An aspartate on a helix of FAD assembly factor SdhE from Rhodospirillales formed a charged focal point of the site studied here, with basic side chains of a 94-residue minibinder gathered around it. All structures and binding outcomes were computed rather than measured.

Target sequence: MAESLDIRRKRLKLLSHQRGMLETSLLLRAFAERFLPDLNADGLDRYEAVVDALDNDLMDWIVGKTPPPAHIDPGIIEIIKNIRNET

Starting binder sequence: EKEELKKELLKVFKEVDAEFDEVLEELKKGGDEEDIKLFKPIRQRFTRQFKKIKKKIKENGGKEDKEELKELIFNFRKRFKKIIKEFRDYIKKD

Computed backbone of the complex, before any changes:
């Protein structure tokens, strides 16, 4: 147990804010600002898997070109899709 | 073509990895243990992303759009240079 929840949230915030693509940056920044502070350890595990995805895969899931694989929580992808649709 | 993409990816990895080394040396001089605890997992994610792209080139380099793979390499470089800049800004505020 080397990483505190506070440090883990800071790390995930950084990794969310900076993506290679503008659209994934905007979407993950919005997700992180809205939800990251309230995620428990299990929620952080689920979100980290999304943050670790390559941008092209993440966009394919968000636009519905391919379904997310089993290790990716479809609930998080659905929330991101909803954020995208608000704009 | 596949070998060209692998060479480009390795060049980008070495460039960004050297910048991570510079930040690590700055942290060792500063002595802030909390910043080091934050820095190391971020660097591990950088290495993990490199390995994912390398695997994608191996699997797709002859049958997929070469331009898509070039975009992945470009975006990988851009992302982690921005992360390094933001992290440096973070540690300077302390």
């Amino acid at each position: 147990m080397a990483e505190s929840l506070d440090i883990r949230r800071k790390r995930l915030k950084l990794l969310s804010h900076q993506r290679g693509m503008l659209e994934t940056s905007l979407l993950l920044r919005a997700f992180a600002e809205r939800f990251l502070p309230d995620l428990n350890a299990d929620g952080l595990d689920r979100y980290e898997a999304v943050v670790d995805a390559l941008d092209n895969d993440l966009m394919d899931w968000i636009v519905g070109k391919t379904p997310p694989p089993a290790h990716i929580d479809p609930g998080i992808i659905e929330i991101i899709k909803n954020i995208r649709n608000e704009t | 073509e596949k070998e060209e993409l692998k060479k480009e990816l390795l060049k980008v990895f070495k460039e960004v990895d050297a910048e991570f080394d510079e930040v690590l040396e700055e942290l060792k001089k500063g002595g802030d243990e909390e910043d080091i605890k934050l820095f190391k997992p971020i660097r591990q994610r950088f290495t993990r992303q490199f390995k994912k792209i390398k695997k994608k080139i191996k699997e797709n380099g002859g049958k997929e759009d070469k331009e898509e793979l070039k975009e992945l390499i470009f975006n990988f470089r851009k992302r982690f240079k921005k992360i390094i800049k933001e992290f440096r800004d973070y540690i300077k505020k302390d």

The binder's second helix ran from target I7, K10 and R11, past L15 and that aspartate, D52, to L54. Its third helix lay against target L14, the Q18–G20 loop and N56. Each variant was made from, and compared with, the best design so far, termed the parent sequence. All substitutions were in the binder.

In silico, the K37R variant's affinity was on par with that of the parent sequence, which was retained. Lysine and arginine alike only grazed target I7 from the second helix, leaving the longer cation little to do.

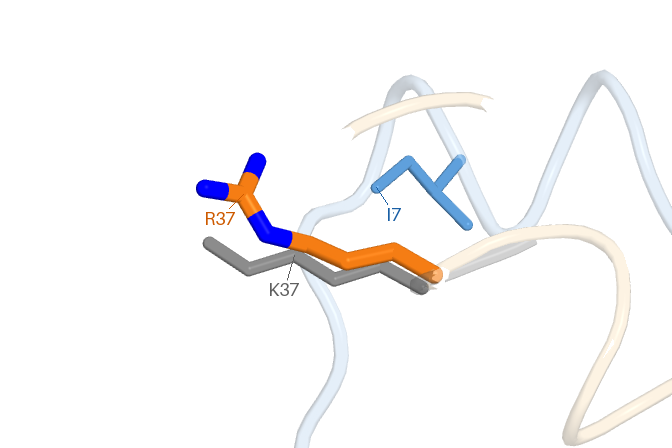
K37R beside target I7, with the old side chain in gray, the new one in orange and target residues in blue. Dashes in these pictures mark polar contacts in a single prediction; a bond that most other predictions lack is treated as absent in the text.

Per the model, I53M probably did not alter affinity, and it was not kept. Both side chains rested against target L54, suggesting that flexible methionine could supply the same nonpolar contact as branched isoleucine.

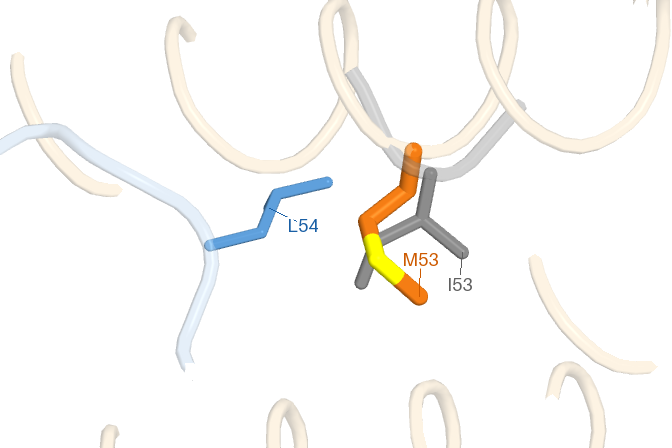
I53M with target L54.

With N75T, predicted binding was essentially untouched, and the parent sequence stood. Threonine, like asparagine, lay against target G20 from the third helix. Glycine has no side chain, so either small polar residue could approach the loop backbone.

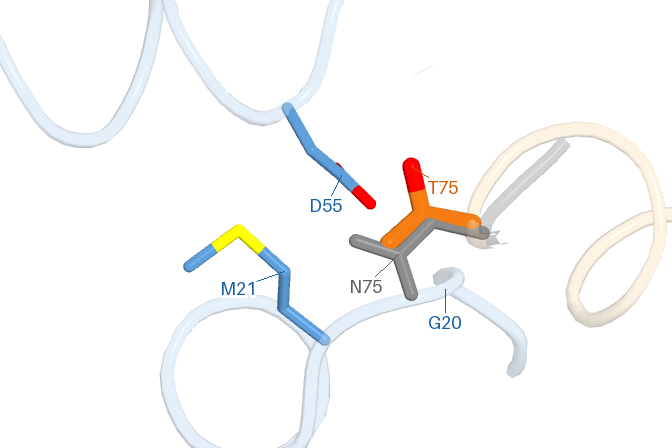
N75T with target G20, M21 and D55.

The computed outcome of L72I with R79Q was positive for binding, and this variant became the parent sequence. Position 72 stayed against target N56. R79 had hydrogen-bonded to the backbone of target L15 and Q18, but sat close to the like-charged R19. Q79 kept the Q18 bond and the packing on R19 without that repulsion, a plausible source of the gain, although neither substitution was tested alone. Elsewhere, binder E34 gained contact with target I7 and a salt bridge to K10, while binder Y90 lost its hydrogen bond to K10.

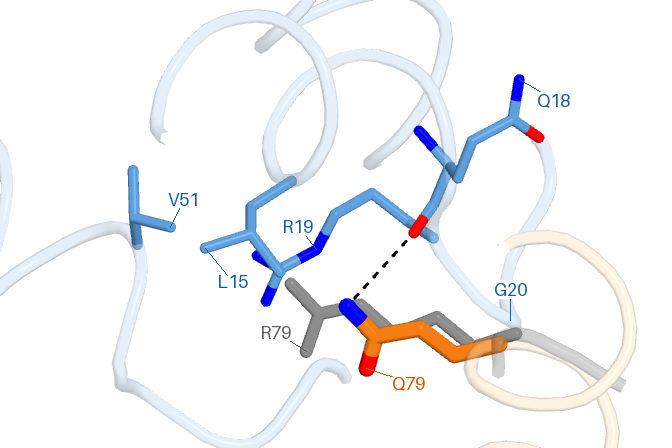
R79Q with target L15, Q18, R19, G20 and V51.

As for N75T on this new background, the binder was predicted to bind about as well as before, and the substitution was set aside. Threonine kept the contact with target G20 and added one with D55, which may have offset the loss of hydrogen bonds from binder N75 and E71 to target N56.

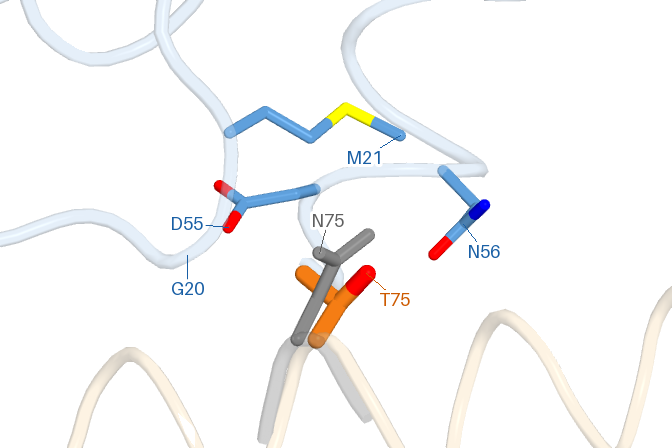
N75T with target G20, M21, D55 and N56.

E34I moved predicted binding upward and was carried forward. On the second helix, glutamate had formed a salt bridge with target K10, but also lay near the acidic D6 and against the nonpolar I7. Isoleucine kept only the I7 contact, so a hydrophobic match and relief from repulsion apparently outweighed the ion pair. Farther along, binder I42 shifted from target L14 to L15, and binder Q49 gained contacts with target L54 and the A53 backbone.

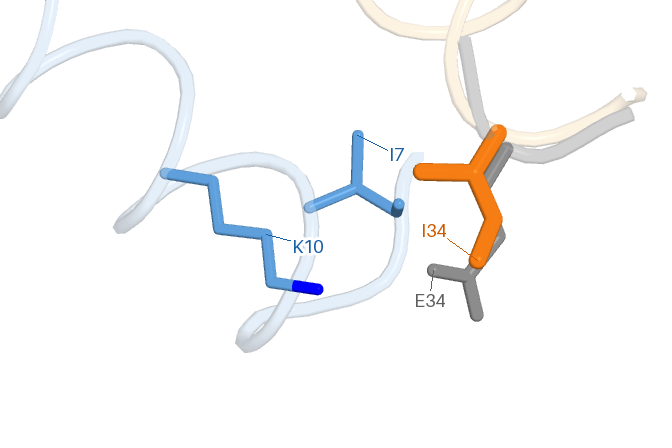
E34I with target I7 and K10.

The modelled affinity of the variant combining K37I and N75T fell far below that of the parent sequence, and both were discarded. Position 37 went from brushing target I7 to lying against M1, while T75 again traded the hydrogen bond to target N56 for contact with D55. The earlier neutrality of N75T cast suspicion on K37I or the combination, but the contacts did not explain so large a drop.

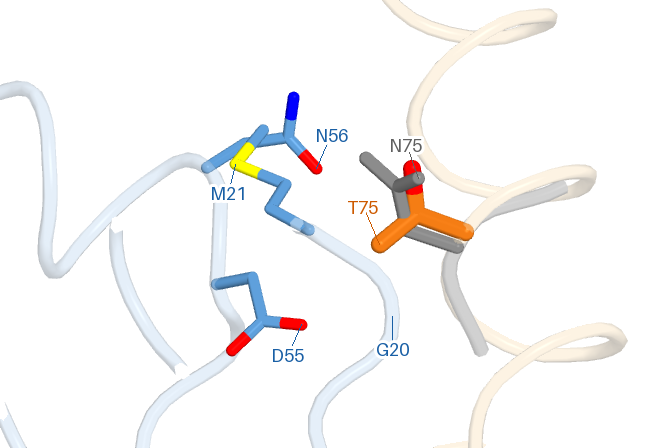
N75T with target G20, M21, D55 and N56.

According to the model, L38I probably lowered affinity, so leucine stayed. Both isomers packed against target K10 and R11, whose long aliphatic stems can support a hydrophobic side chain. However, binder I83 lost contact with target L14 and L15, and binder Q49 lost its bond to the target A53 backbone. Branching closer to the main chain may have changed how the helices seated.

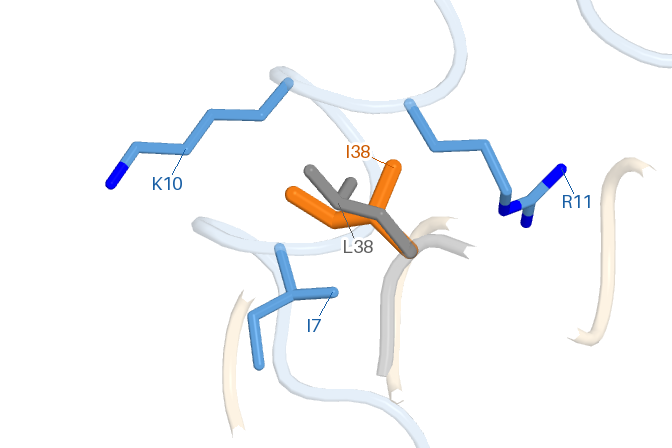
L38I with target I7, K10 and R11.

With I42S, binding was predicted to be severely compromised, and the variant was dropped. Isoleucine, on the second helix, had covered target R11 and L15, whereas the small, polar serine scarcely reached L15. Binder L38 also lost contact with target K10, and binder R45 lost its salt bridge to target D52. The result suggested that I42 was a hydrophobic anchor supporting its neighbors.

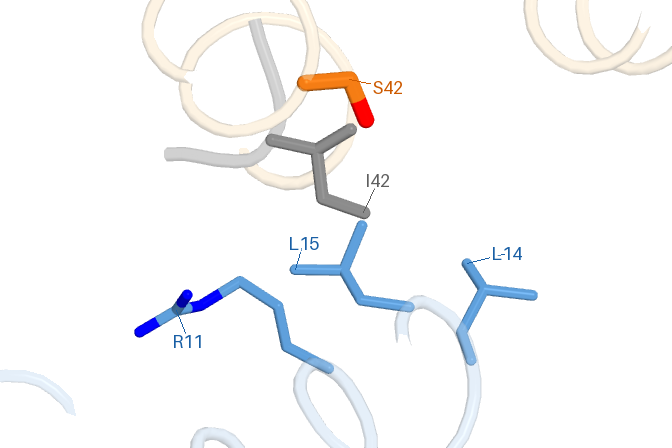
I42S with target R11, L14 and L15.

For K78R, the computed outcome was flat, and lysine was retained. Arginine preserved the packing on target G20 from the third helix and added a hydrogen bond to its backbone. Such a bond may have done little more than replace one to water.

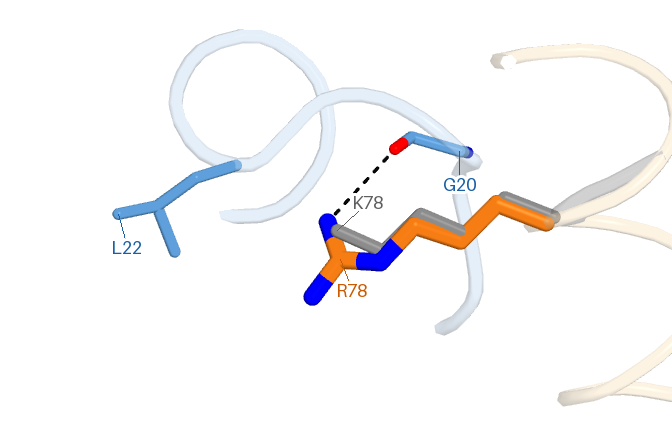
K78R with target G20 and L22.

As for K52A, the binder was expected to bind about as well as the parent sequence, which was kept. Binder K52 had hydrogen-bonded to the backbone of target D52, and alanine made no lasting contact. That bond therefore seemed dispensable, perhaps because binder R45, R48 and Q49 already engaged the aspartate.

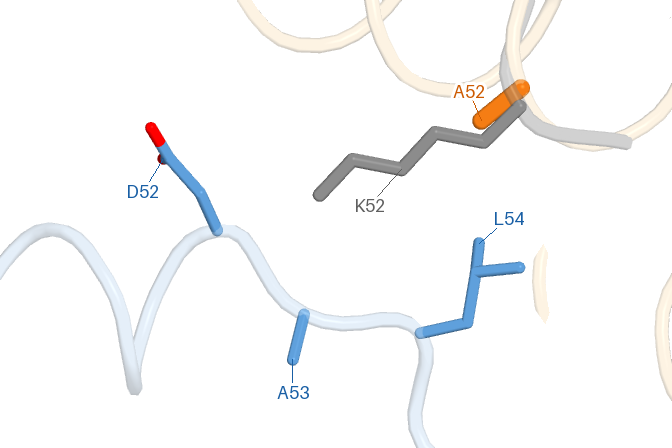
K52A with target D52, A53 and L54.

Q79E together with E86D sent predicted binding sharply downward, and neither was adopted. Glutamate still lay against target R19, but unlike glutamine it had no side-chain donor for the Q18 backbone, and it brought negative charge near target D55. The shorter D86 kept its hydrogen bond to target Q18 but no longer reached L14. Either change, or both, could have caused the loss.

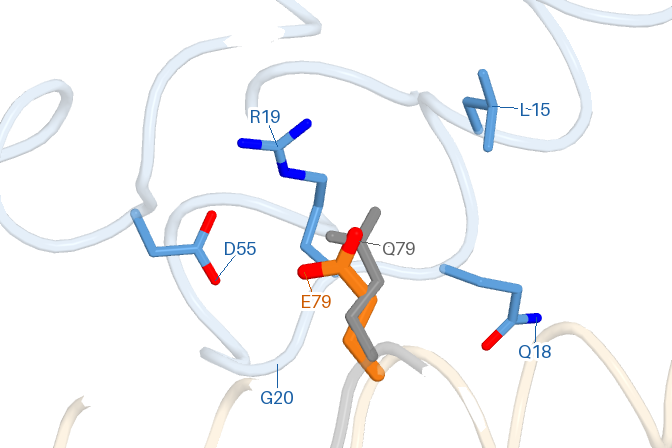
Q79E with target L15, Q18, R19, G20 and D55.

In silico, K37R on the current background matched the affinity of the parent sequence and was not taken up. Arginine now packed against target I7, which lysine only skimmed, but this contact at the rim of the site evidently added little.

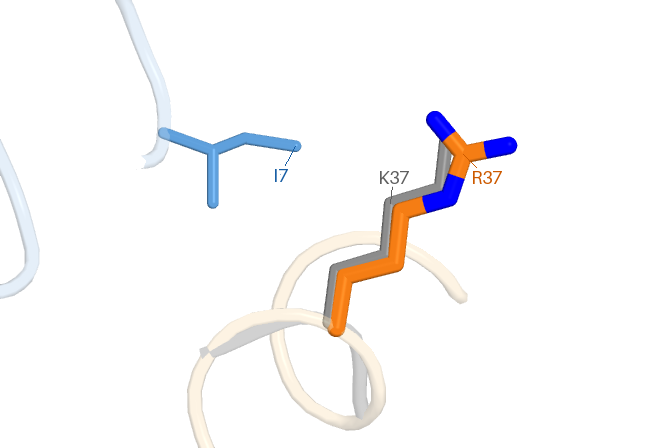
K37R with target I7.

Per the model, Q49K with I53L probably weakened binding, and the parent sequence remained. Q49 had hydrogen-bonded to the backbone of target D52 and A53. Lysine kept only the A53 bond and placed positive charge near target R19. Leucine at position 53 lost the contact that isoleucine had made with target L54. Both repulsion and poorer packing were plausible causes, and the variant did not separate them.

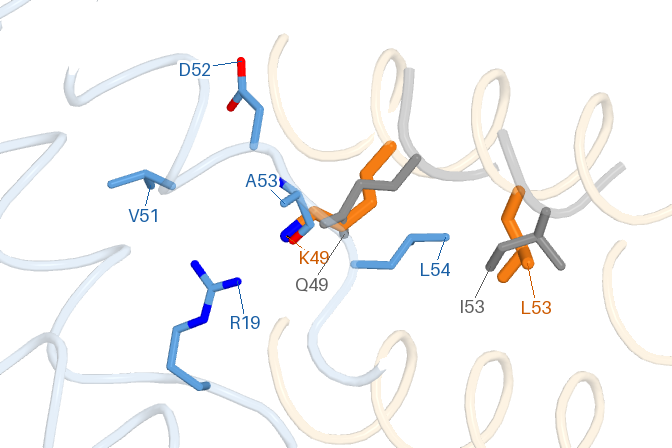
Q49K and I53L with target R19, V51, D52, A53 and L54.

R45N left predicted binding much as it was and was not carried forward. Arginine had formed a salt bridge with target D52 and a hydrogen bond to the V51 backbone, at the cost of lying near target R19. Asparagine still touched target L15 and hydrogen-bonded to D52, so the weaker polar contacts may have been balanced by the removal of repulsion.

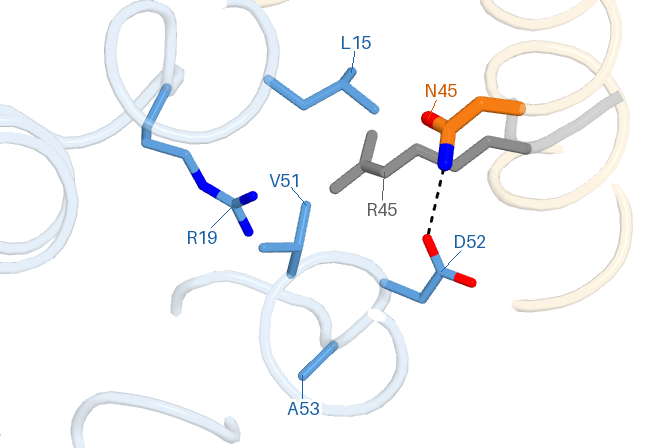
R45N with target L15, R19, V51, D52 and A53.

The computed effect of K37E on binding was negligible, and the parent sequence was unchanged. Glutamate, like lysine, made only glancing contact with target I7. The tolerance of a charge reversal suggested that this position had no important electrostatic partner.

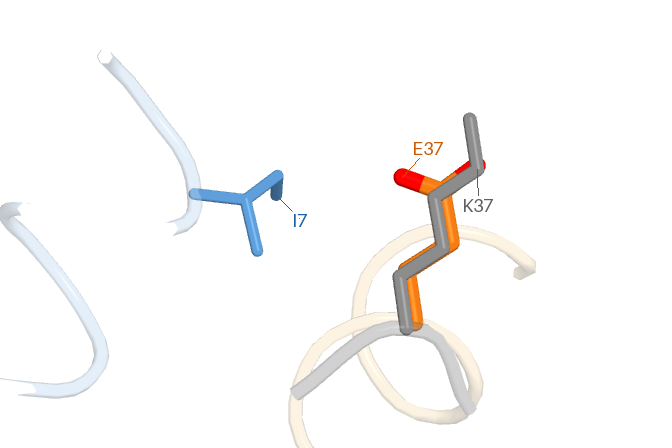
K37E with target I7.

With I34V and L38K, the binder was predicted to bind far worse, and the variant was rejected. The smaller V34 still touched target I7. K38 abandoned leucine's packing on target K10 and R11 and lay against I7 instead, as might be expected of a cation placed beside basic residues. Binder I83 again lost target L14 and L15. Repulsion was a likely contributor, although the effect of I34V was not isolated.

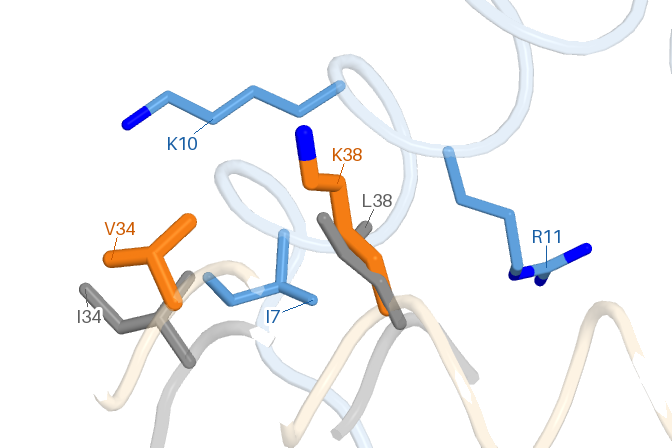
L38K and I34V with target I7, K10 and R11.

The best design overall carried E34I, L72I and R79Q. It was predicted to bind far better than the starting design, with a confidently modelled interface.

Final binder sequence: EKEELKKELLKVFKEVDAEFDEVLEELKKGGDEIDIKLFKPIRQRFTRQFKKIKKKIKENGGKEDKEELKEIIFNFRKQFKKIIKEFRDYIKKD

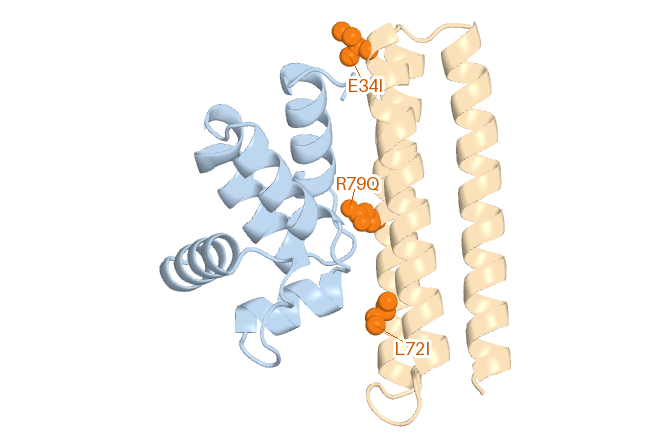
The final complex, with the target in pale blue, the binder in pale orange and side chains that differ from the start as orange spheres.

Taken together, the predictions favored a hydrophobic ridge on the binder's second helix: I34 against target I7, L38 against the stems of target K10 and R11, and I42 over target R11 and L15. They disfavored isoleucine at 38, a small polar residue at 42 and, in a paired variant, lysine at 38. On the third helix, the best design covered target L14 and L15 with I83, and reached target L14 and Q18 with E86.

Near target R19, the predictions favored neutral hydrogen-bond donors, Q49 and Q79, directed at the target backbone. Charge at either position accompanied weaker predicted binding, although the evidence came from paired substitutions. Target D52 accepted arginine or asparagine at binder position 45, and target L54 accepted isoleucine or methionine at 53. Binder positions 52, 75 and 78 tolerated the single substitutions tried, and 37 accepted either charge, though isoleucine there, with N75T, fared badly. Overall, the models favored well-fitted nonpolar packing and the avoidance of like charges over additional polar contacts at the periphery.